The target is DNA-deoxyinosine glycosylase from the Terrabacteria group.

Target sequence: MKGAETIVVHNIPPVFDSNSETLILGSIPSPKSRKEGFFYAHPQNRLWRILAEVFEEEVPVTIEQKKTFLFKNRIAMWDVLASCDIEGSADNTIKNAVANDFSIIFNTANIRQVFTTGNTAAYYYKKLTGNESVRLPSPSPLNCAVSFEKLVSEYMVLLHLS

Starting minibinder sequence: LRRFNWGNLTAEDLQEIYEQLRELALERGRPKIFDLVARAAAFIESPETKARYLRIIEEVRAEYERRQ

Predicted starting complex, target first:
């Protein structure tokens, strides 16, 4: 099956402030996230439900509620890739990957741990920055093999003891 | 905080879990944490390790309740 080649340019600014201690990075936003202008916007994506469960809060719905949730829990959020070429949604076809410049986050906040959501994000973060991350399973509905309960258990590592 | 290998928890992992659970529950006042962390027991394959994990949770819960 042939996928159409598409150049994807990341259009969502990072969410962070000087109090952020955790950085969560996906690989590149889904088409729905790019259209809506915010991370993990697909209604079937489990990320916000997972975070709400782990942090024992209401599931945020609006972009402003999601930003408030992130700030309250000292979480910075972005994606690894600023741009790439991709055929359809096939991650193994990614070419010309360019990383975002994370210095704007690291110079502003004392990030204690970087988490990546899925294998693609972890791979490119290491490849393009040379740094390690704690890999989390993808919250995407396309990651069918991983149940919501398993995701919650894996995402518990986001709880800080500072 | 590092990701735990739920399929092969070591004694060092269990000790780290114990310490983190005590901090979250006793120092931060998060009593619902016991129910959250107990859910992960479903993914521990070794019956012996699962029993130790659940005992750790009960030990910390009992300590929390005594301090109330």
């Amino acid at each position: 099956m042939k996928g159409a080649e598409t150049i994807v340019v990341h259009n969502i600014p990072p969410v962070f402030d000087s109090n952020s201690e955790t950085l969560i990075l996906g690989s590149i936003p889904s088409p729905k996230s790019r259209k809506e202008g915010f991370f993990y916007a697909h209604p079937q994506n489990r990320l916000w439900r997972i975070l709400a469960e782990v942090f024992e809060e209401e599931v945020p719905v609006t972009i402003e509620q999601k930003k408030t949730f992130l700030f309250k829990n000292r979480i910075a959020m972005w994606d690894v890739l600023a741009s790439c070429d991709i055929e359809g949604s096939a991650d193994n076809t990614i070419k010309n990957a360019v990383a975002n410049d994370f210095s704007i986050i690291f110079n502003t906040a004392n990030i204690r741990q970087v988490f990546t959501t899925g294998n693609t994000a972890a791979y490119y973060y290491k490849k393009l920055t040379g740094n390690e991350s704690v890999r989390l399973p993808s919250p995407s509905p396309l990651n069918c093999a991983v149940s919501f309960e398993k995701l919650v258990s894996e995402y518990m590592v986001l709880l800080h003891l500072s | 905080l590092r990701r735990f290998n739920w399929g092969n928890l070591t004694a060092e992992d269990l000790q780290e879990i114990y310490e983190q659970l005590r901090e979250l529950a006793l120092e931060r006042g998060r009593p619902k944490i016991f129910d959250l962390v107990a859910r992960a027991a479903a993914f521990i394959e070794s019956p012996e390790t699962k029993a130790r994990y659940l005992r750790i949770i009960e030990e910390v819960r009992a300590e929390y309740e005594r301090r109330q």

Every structure and every change in binding described here is a computed prediction, not a measurement.

How would Q20A change the interaction with the target? The binder's Q20 sits in helix 1 and has no lasting contact with it. The predicted interaction likely wouldn't change, so the starting design remains the current lead. A20 finds no steady partner either, and the binder's L24 loses its contact with target L159 at no evident cost.

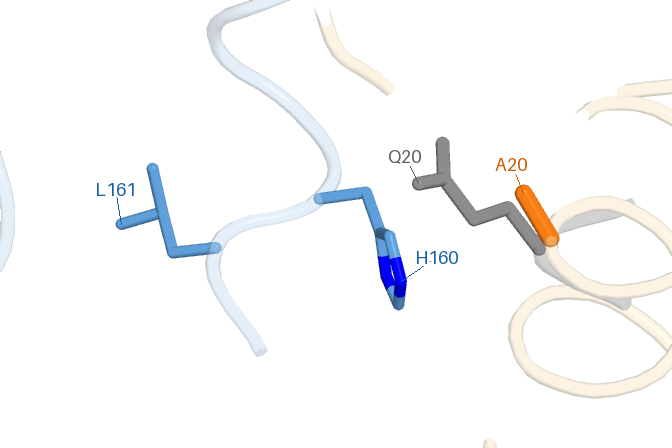
Q20A near target H160 and L161, with the old side chain in gray, the new one in orange and the target's residues in blue. The close-ups each come from a single predicted structure, whose polar contacts are dashed; the discussion ignores those that don't recur across predictions.

Could you check whether R39K/F43Y gives the target a stronger partner than the current lead? In binder helix 2, R39 forms salt bridges with target E53 and E149, while F43 lies against target E149, K150 and S153. No, the prediction is a weaker partner, and both swaps are dropped. The mutant cannot be placed reliably on the target. A shorter cation or an added ring hydroxyl could each be responsible, and this pair cannot separate them.

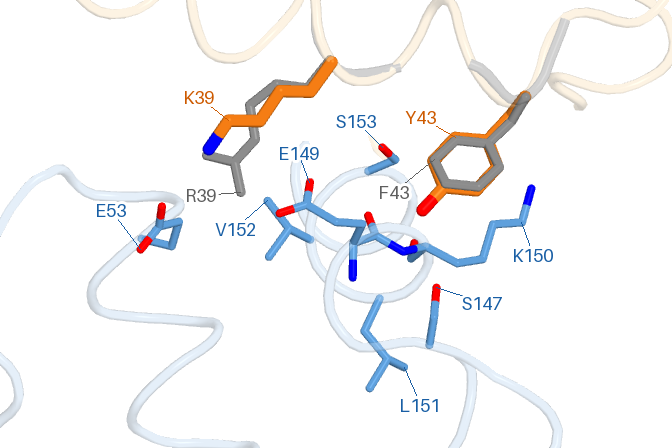
R39K/F43Y laid onto the earlier design's pose, with target residues including E53, E149, K150 and S153.

What does K32R do to affinity for the target? The binder's K32, in helix 2, only grazes target E56. It leaves predicted affinity about where it was, and lysine stays. R32 rests more fully against E56, but both side chains offer that acidic residue a positive charge on a long stem, which may explain the tie.

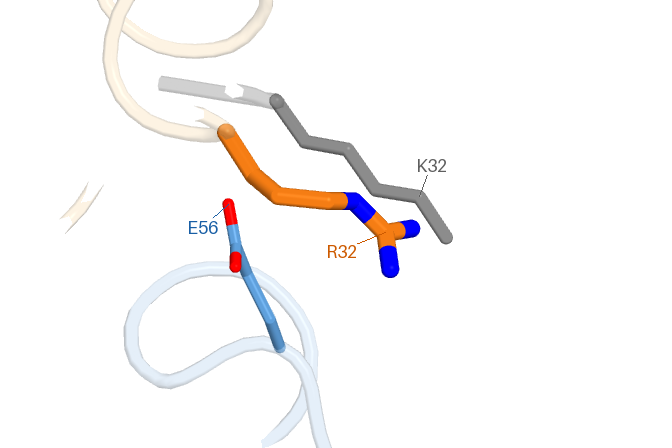
K32R beside target E56.

Does L36F make this binder stickier? Its L36, in helix 2, nestles against target V54 and M156. No, it is predicted to be less sticky, and leucine is kept. No dependable binding geometry emerges. Phenylalanine is hydrophobic too, so the likely trouble is fitting a broad, rigid ring into the space that leucine occupies.

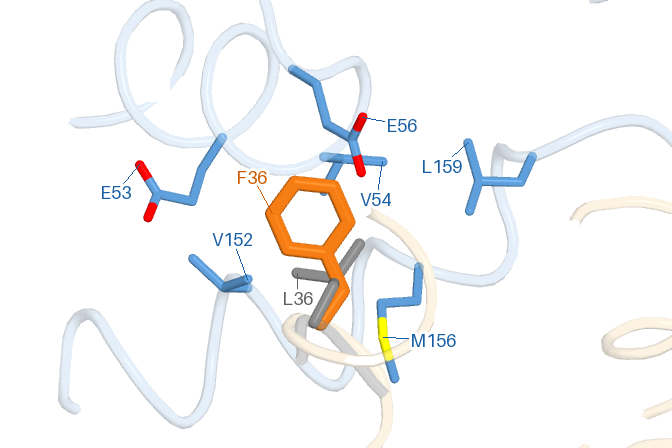
L36F overlaid on the earlier design's pose, among target residues including V54, V152, M156 and L159.

How would F43T alter the interaction? It replaces the binder ring that spans target E149, K150 and S153. It would weaken the modelled interaction, so F43 stays. The mutant's placement is uncertain, but a small, polar threonine probably cannot cover the carbon-rich parts of those side chains as a ring does.

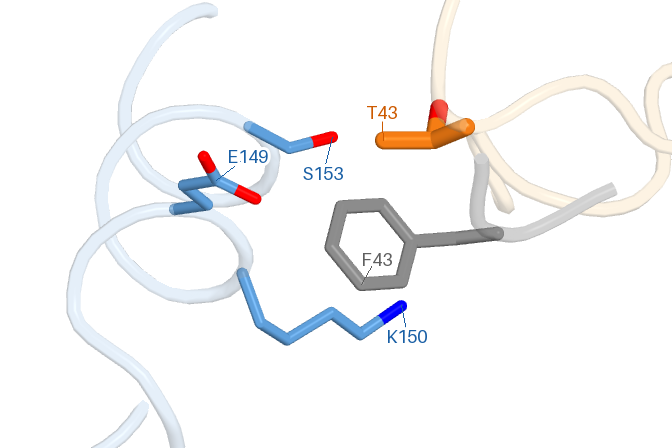
F43T with target E149, K150 and S153.

Would you check whether R28M offers the target a stronger partner? In binder helix 1, R28 donates a hydrogen bond to the backbone of S162, the last residue of the target chain. No, the computed partner is weaker, and the swap is set aside. There is no trustworthy pose to inspect, though methionine's inability to donate that bond is a plausible cause.

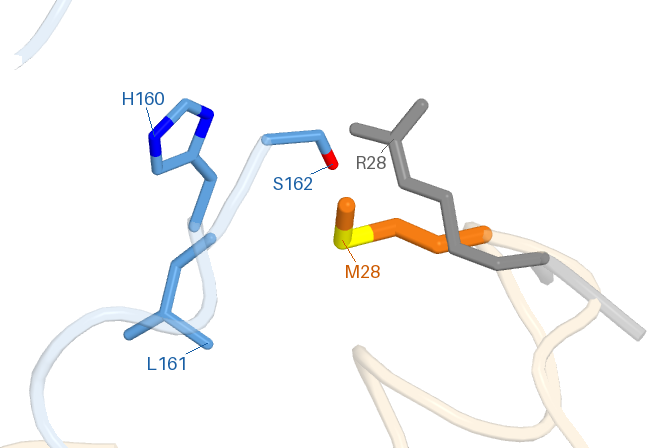
R28M near target H160, L161 and S162.

Please excuse the basic question, but what does L36D do to affinity? Here an acid replaces the binder leucine that meets target V54 and M156. It reduces predicted affinity, and the current lead stands. The binder settles into no clear position. Burying a charge against nonpolar residues is probably costly, and nearby target E53 and E56 may repel it.

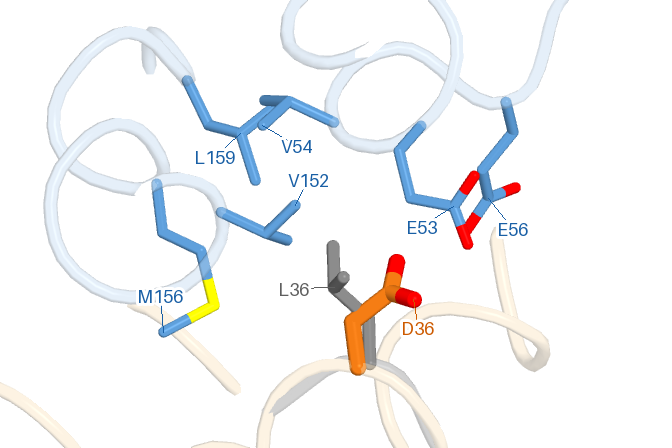
L36D laid onto the earlier design's pose, with target residues including E53, V54, E56 and M156.

Is the binder stickier with E23R? Its E23, in helix 1, leans on target L161. Yes, it is predicted to be stickier, and this mutant becomes the current lead. R23 leans on the same leucine, so the contacts alone don't explain the gain. A positive charge may simply suit this acid-rich face of the target better than a negative one.

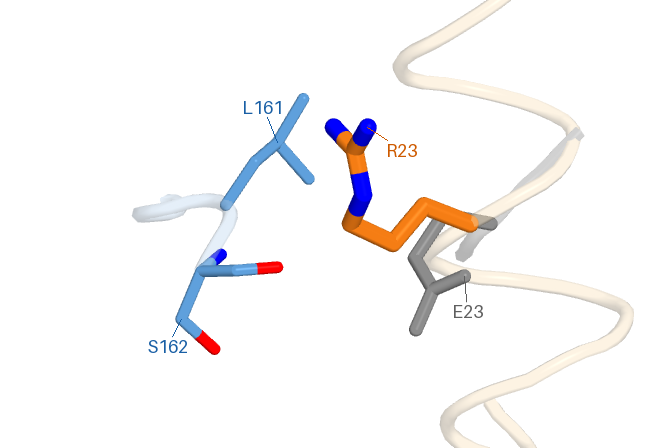
E23R alongside target L161 and S162.

How would R23Y affect the interaction? The binder's new arginine, which touches target L161, becomes an aromatic residue. It would greatly weaken the predicted interaction, so R23 is retained. The mutant has no convincing bound arrangement. Since both glutamate and arginine can lie against L161, the position may need a flexible side chain, preferably a positive one.

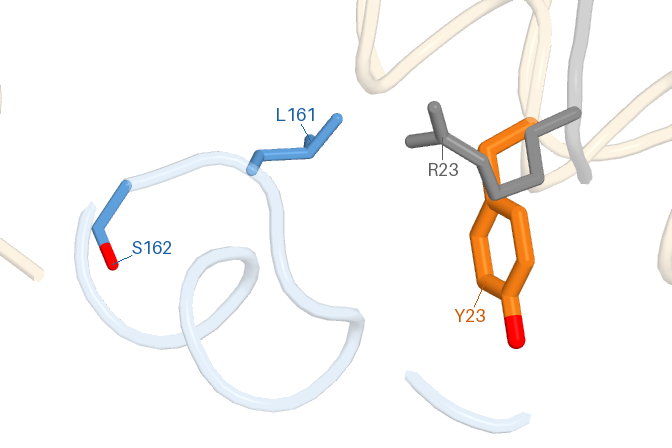
R23Y with target L161 and S162.

Can you tell whether R28Q makes a stronger partner for the target? In the current lead, the binder's R28 only brushes target S162. No, it is expected to make a weaker one, and R28 stays. Q28 holds no steady contact, and the binder's R3 loses its packing against target V157. With methionine and glutamine both falling short, arginine's charge or reach may matter more than its light contact suggests.

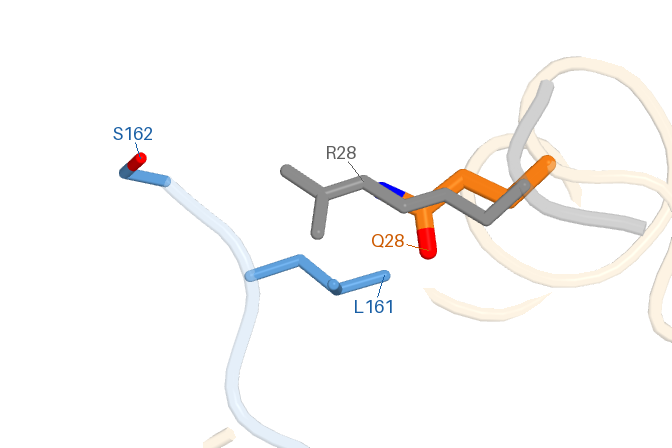
R28Q near target L161 and S162.

What happens to affinity with F43K? The binder's F43 covers target E149, K150 and S153, a patch bearing both kinds of charge. Predicted affinity drops sharply, and the swap is discarded. No reliable complex emerges. Lysine could in principle pair with E149, but it lacks the ring's flat surface and may be repelled by K150.

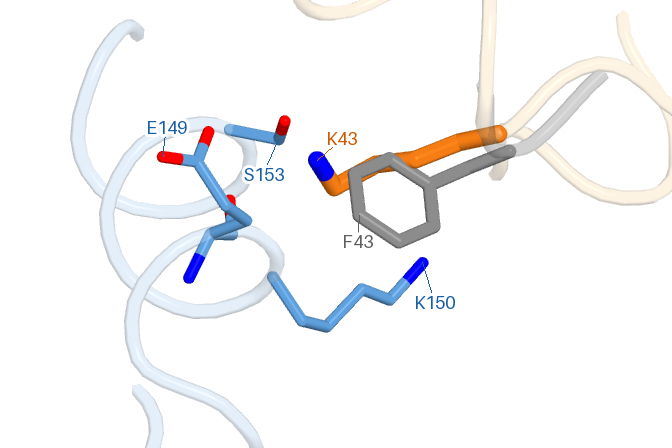
F43K overlaid on the earlier design's pose, beside target E149, K150 and S153.

Does R39K, on its own, make the binder stickier? Its R39 bridges the target's E53 and E149. No, it is modelled as far less sticky, so arginine remains. The binding mode becomes uncertain even though the charge is preserved. Arginine's broad guanidinium group can probably engage both acids at once, whereas lysine's shorter reach and single amino group may not allow it.

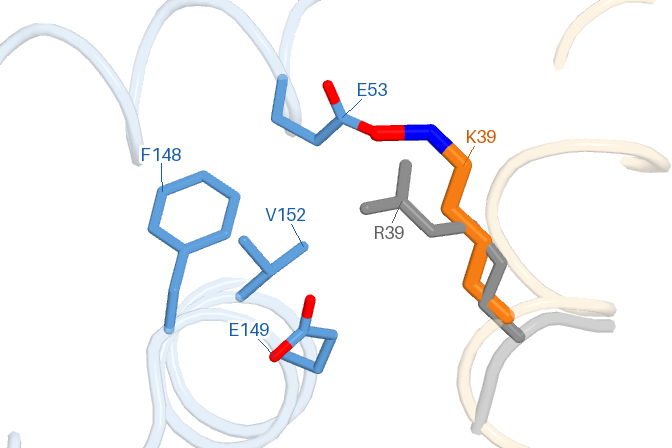
R39K among target E53, F148, E149 and V152.

How would the interaction respond to F43S? This puts a small hydroxyl-bearing residue where the binder's ring meets target E149, K150 and S153. It would be much weaker by prediction, and the current lead is unchanged. The mutant cannot be positioned with confidence. As with threonine, the likely problem is that most of the patch is left uncovered.

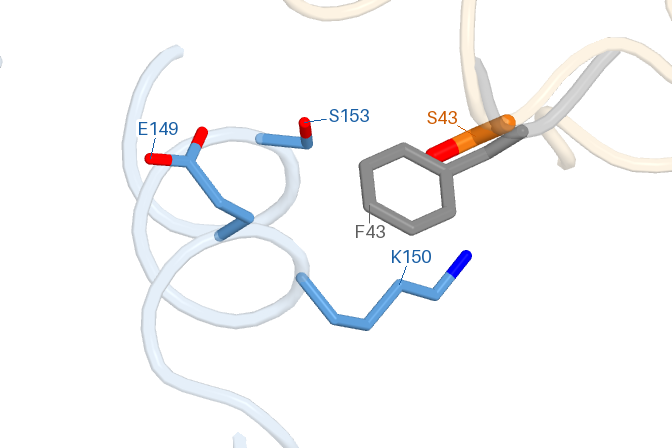
F43S laid onto the earlier design's pose, with target E149, K150 and S153.

If you have time, could you check whether F4L/V37Y gives the target a stronger partner? F4, in the binder's opening loop, skims target E154, and V37, in binder helix 2, now just reaches target M156. Yes, the prediction is a far stronger partner, and both swaps enter the current lead.

The binder's L4 now rests on target H160, while its Y37 lies against target M156 and hydrogen-bonds to H160. Elsewhere, binder L1 meets target Q113, binder Q20 meets target H160, and binder R23 bonds to the backbone of target L159. Surrounding that histidine with nonpolar and polar contacts plausibly seats the binder better, though neither swap can be credited alone.

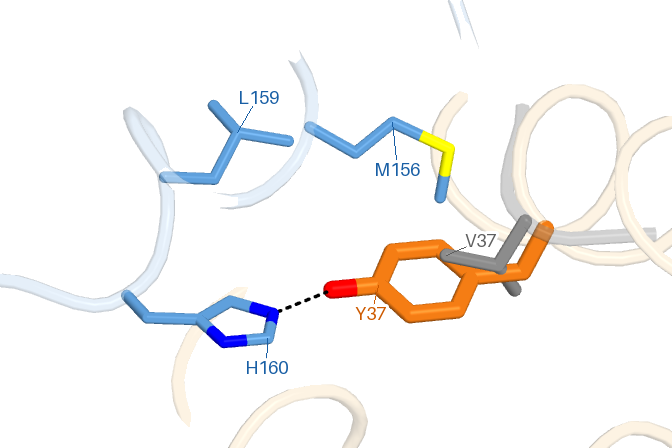
The V37Y swap with target M156, L159 and H160.

What does F43L do to affinity? The binder's contact with target E149, K150 and S153 passes from an aromatic side chain to an aliphatic one. It reduces computed affinity severely, and F43 is kept. L43 makes only glancing contact with S153, and the binder's R23 loses its bond to the backbone of target L159. Hydrophobicity alone seems insufficient: taken together, the swaps here point to phenylalanine's size and flat shape.

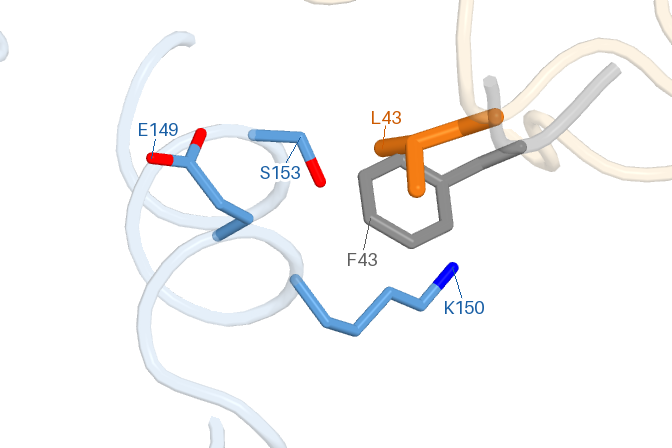
F43L beside target E149, K150 and S153.

Does K32Y make the binder stickier to the target? In the current lead, the binder's K32 lies against target E56. No, it is predicted to be much less sticky, and the swap is left behind. No well-defined pose is found. Because arginine was tolerated here earlier, a flexible cation probably suits this acidic neighbor better than a bulky, neutral ring.

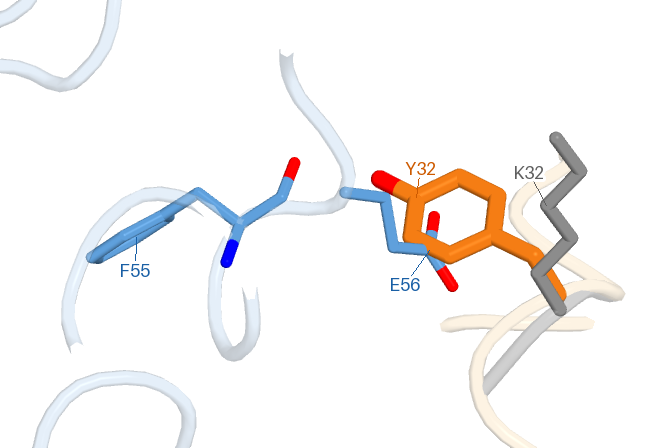
K32Y overlaid on the earlier design's pose, near target F55 and E56.

How would R3A change the interaction? R3, in the binder's opening loop, hydrogen-bonds to the backbone of target R135, forms a salt bridge with target E154, and lies along target E154 and V157. It would strengthen the predicted interaction, and the mutant becomes the current lead. A3 only lightly touches target V134, R135 and V157, and binder K32 loses its packing with target E56, so the contacts don't account for the gain. Perhaps immobilizing arginine and stripping away its water cost more than its bonds returned.

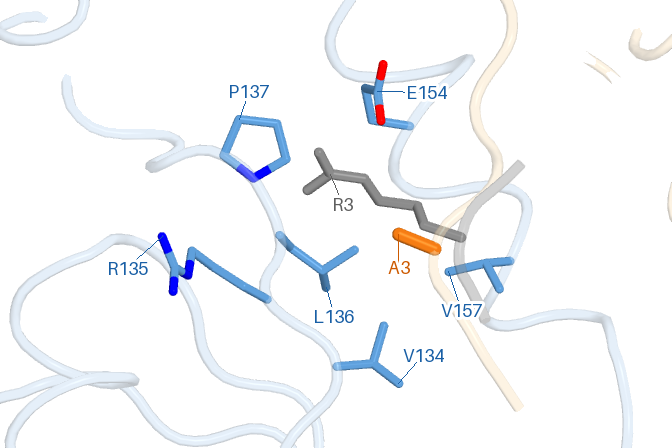
R3A among target residues including V134, R135, E154 and V157.

Could you check whether Q20A, applied to this lead, gives the target a stronger partner? The binder's Q20 now sits against target H160. Yes, a stronger partner is predicted, and the swap is carried forward. A20 keeps the contact with H160, while binder R23 gains packing with target S162 and binder Y37 with target L159. A smaller residue may let helix 1 settle closer. The same swap made little difference when this position had no steady contact, so its value appears to depend on the surrounding residues.

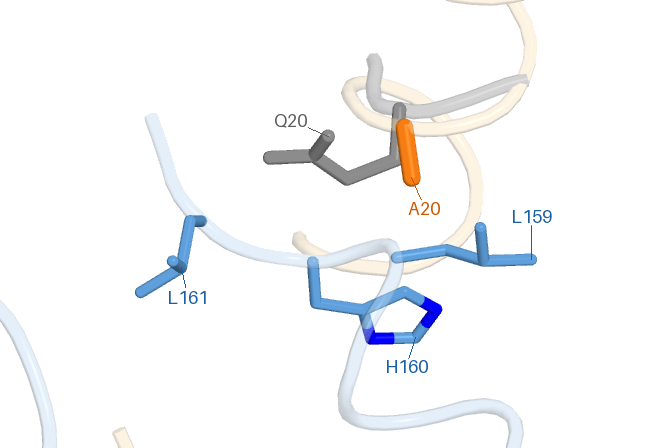
Q20A with target L159, H160 and L161.

What does R2S/T10D do to affinity? Both are binder loop positions: R2 grazes target V134 and V157, and T10 has no regular partner. It leaves expected affinity about the same, and neither swap is adopted. S2 grazes the same residues, and D10 finds no lasting contact. Binder E16 gains packing and a hydrogen bond with target H160, while binder L4 loses contact with target M156, changes that may offset each other.

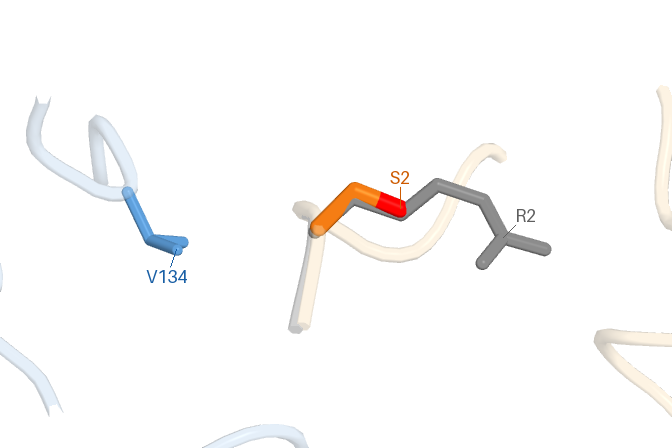
The R2S swap beside target V134.

The best design overall carries R3A/F4L/Q20A/E23R/V37Y and is predicted to bind far better than the start.

Its sequence: LRALNWGNLTAEDLQEIYEALRRLALERGRPKIFDLYARAAAFIESPETKARYLRIIEEVRAEYERRQ

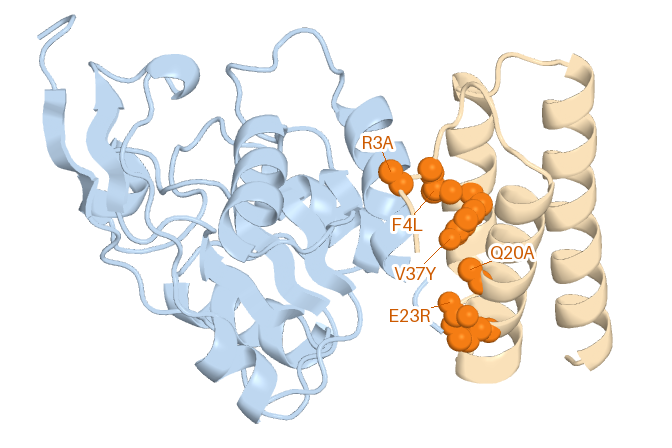
The whole final complex, with the target in pale blue, the binder in pale orange and the side chains that differ from the start as orange spheres.

The predictions favor a binder that covers the target's M156, V157, L159 and H160 with mostly nonpolar side chains. The binder's L1, L4 and W6 do this from the opening loop, A20 and L24 from helix 1, and L36, Y37 and A40 from helix 2. Leucine at 4 and tyrosine at 37 are favored as a pair, with the tyrosine hydrogen-bonding to target H160. In that setting, alanine is preferred to the longer polar residues at binder positions 3 and 20. Position 36 favors leucine over a ring or an acid.

Around this center, the predictions favor phenylalanine at binder position 43, across target E149, K150 and S153, and arginine at 39, between target E53 and E149. They also favor arginine at binder positions 23 and 28, near the end of the target chain, and lysine or arginine at 32, beside target E56. They argue against tyrosine at 23 or 32, methionine or glutamine at 28, and small or charged residues at 43. Even the conservative-looking R39K and F43L carry large predicted costs, so matching charge or hydrophobicity appears insufficient there without the shape as well.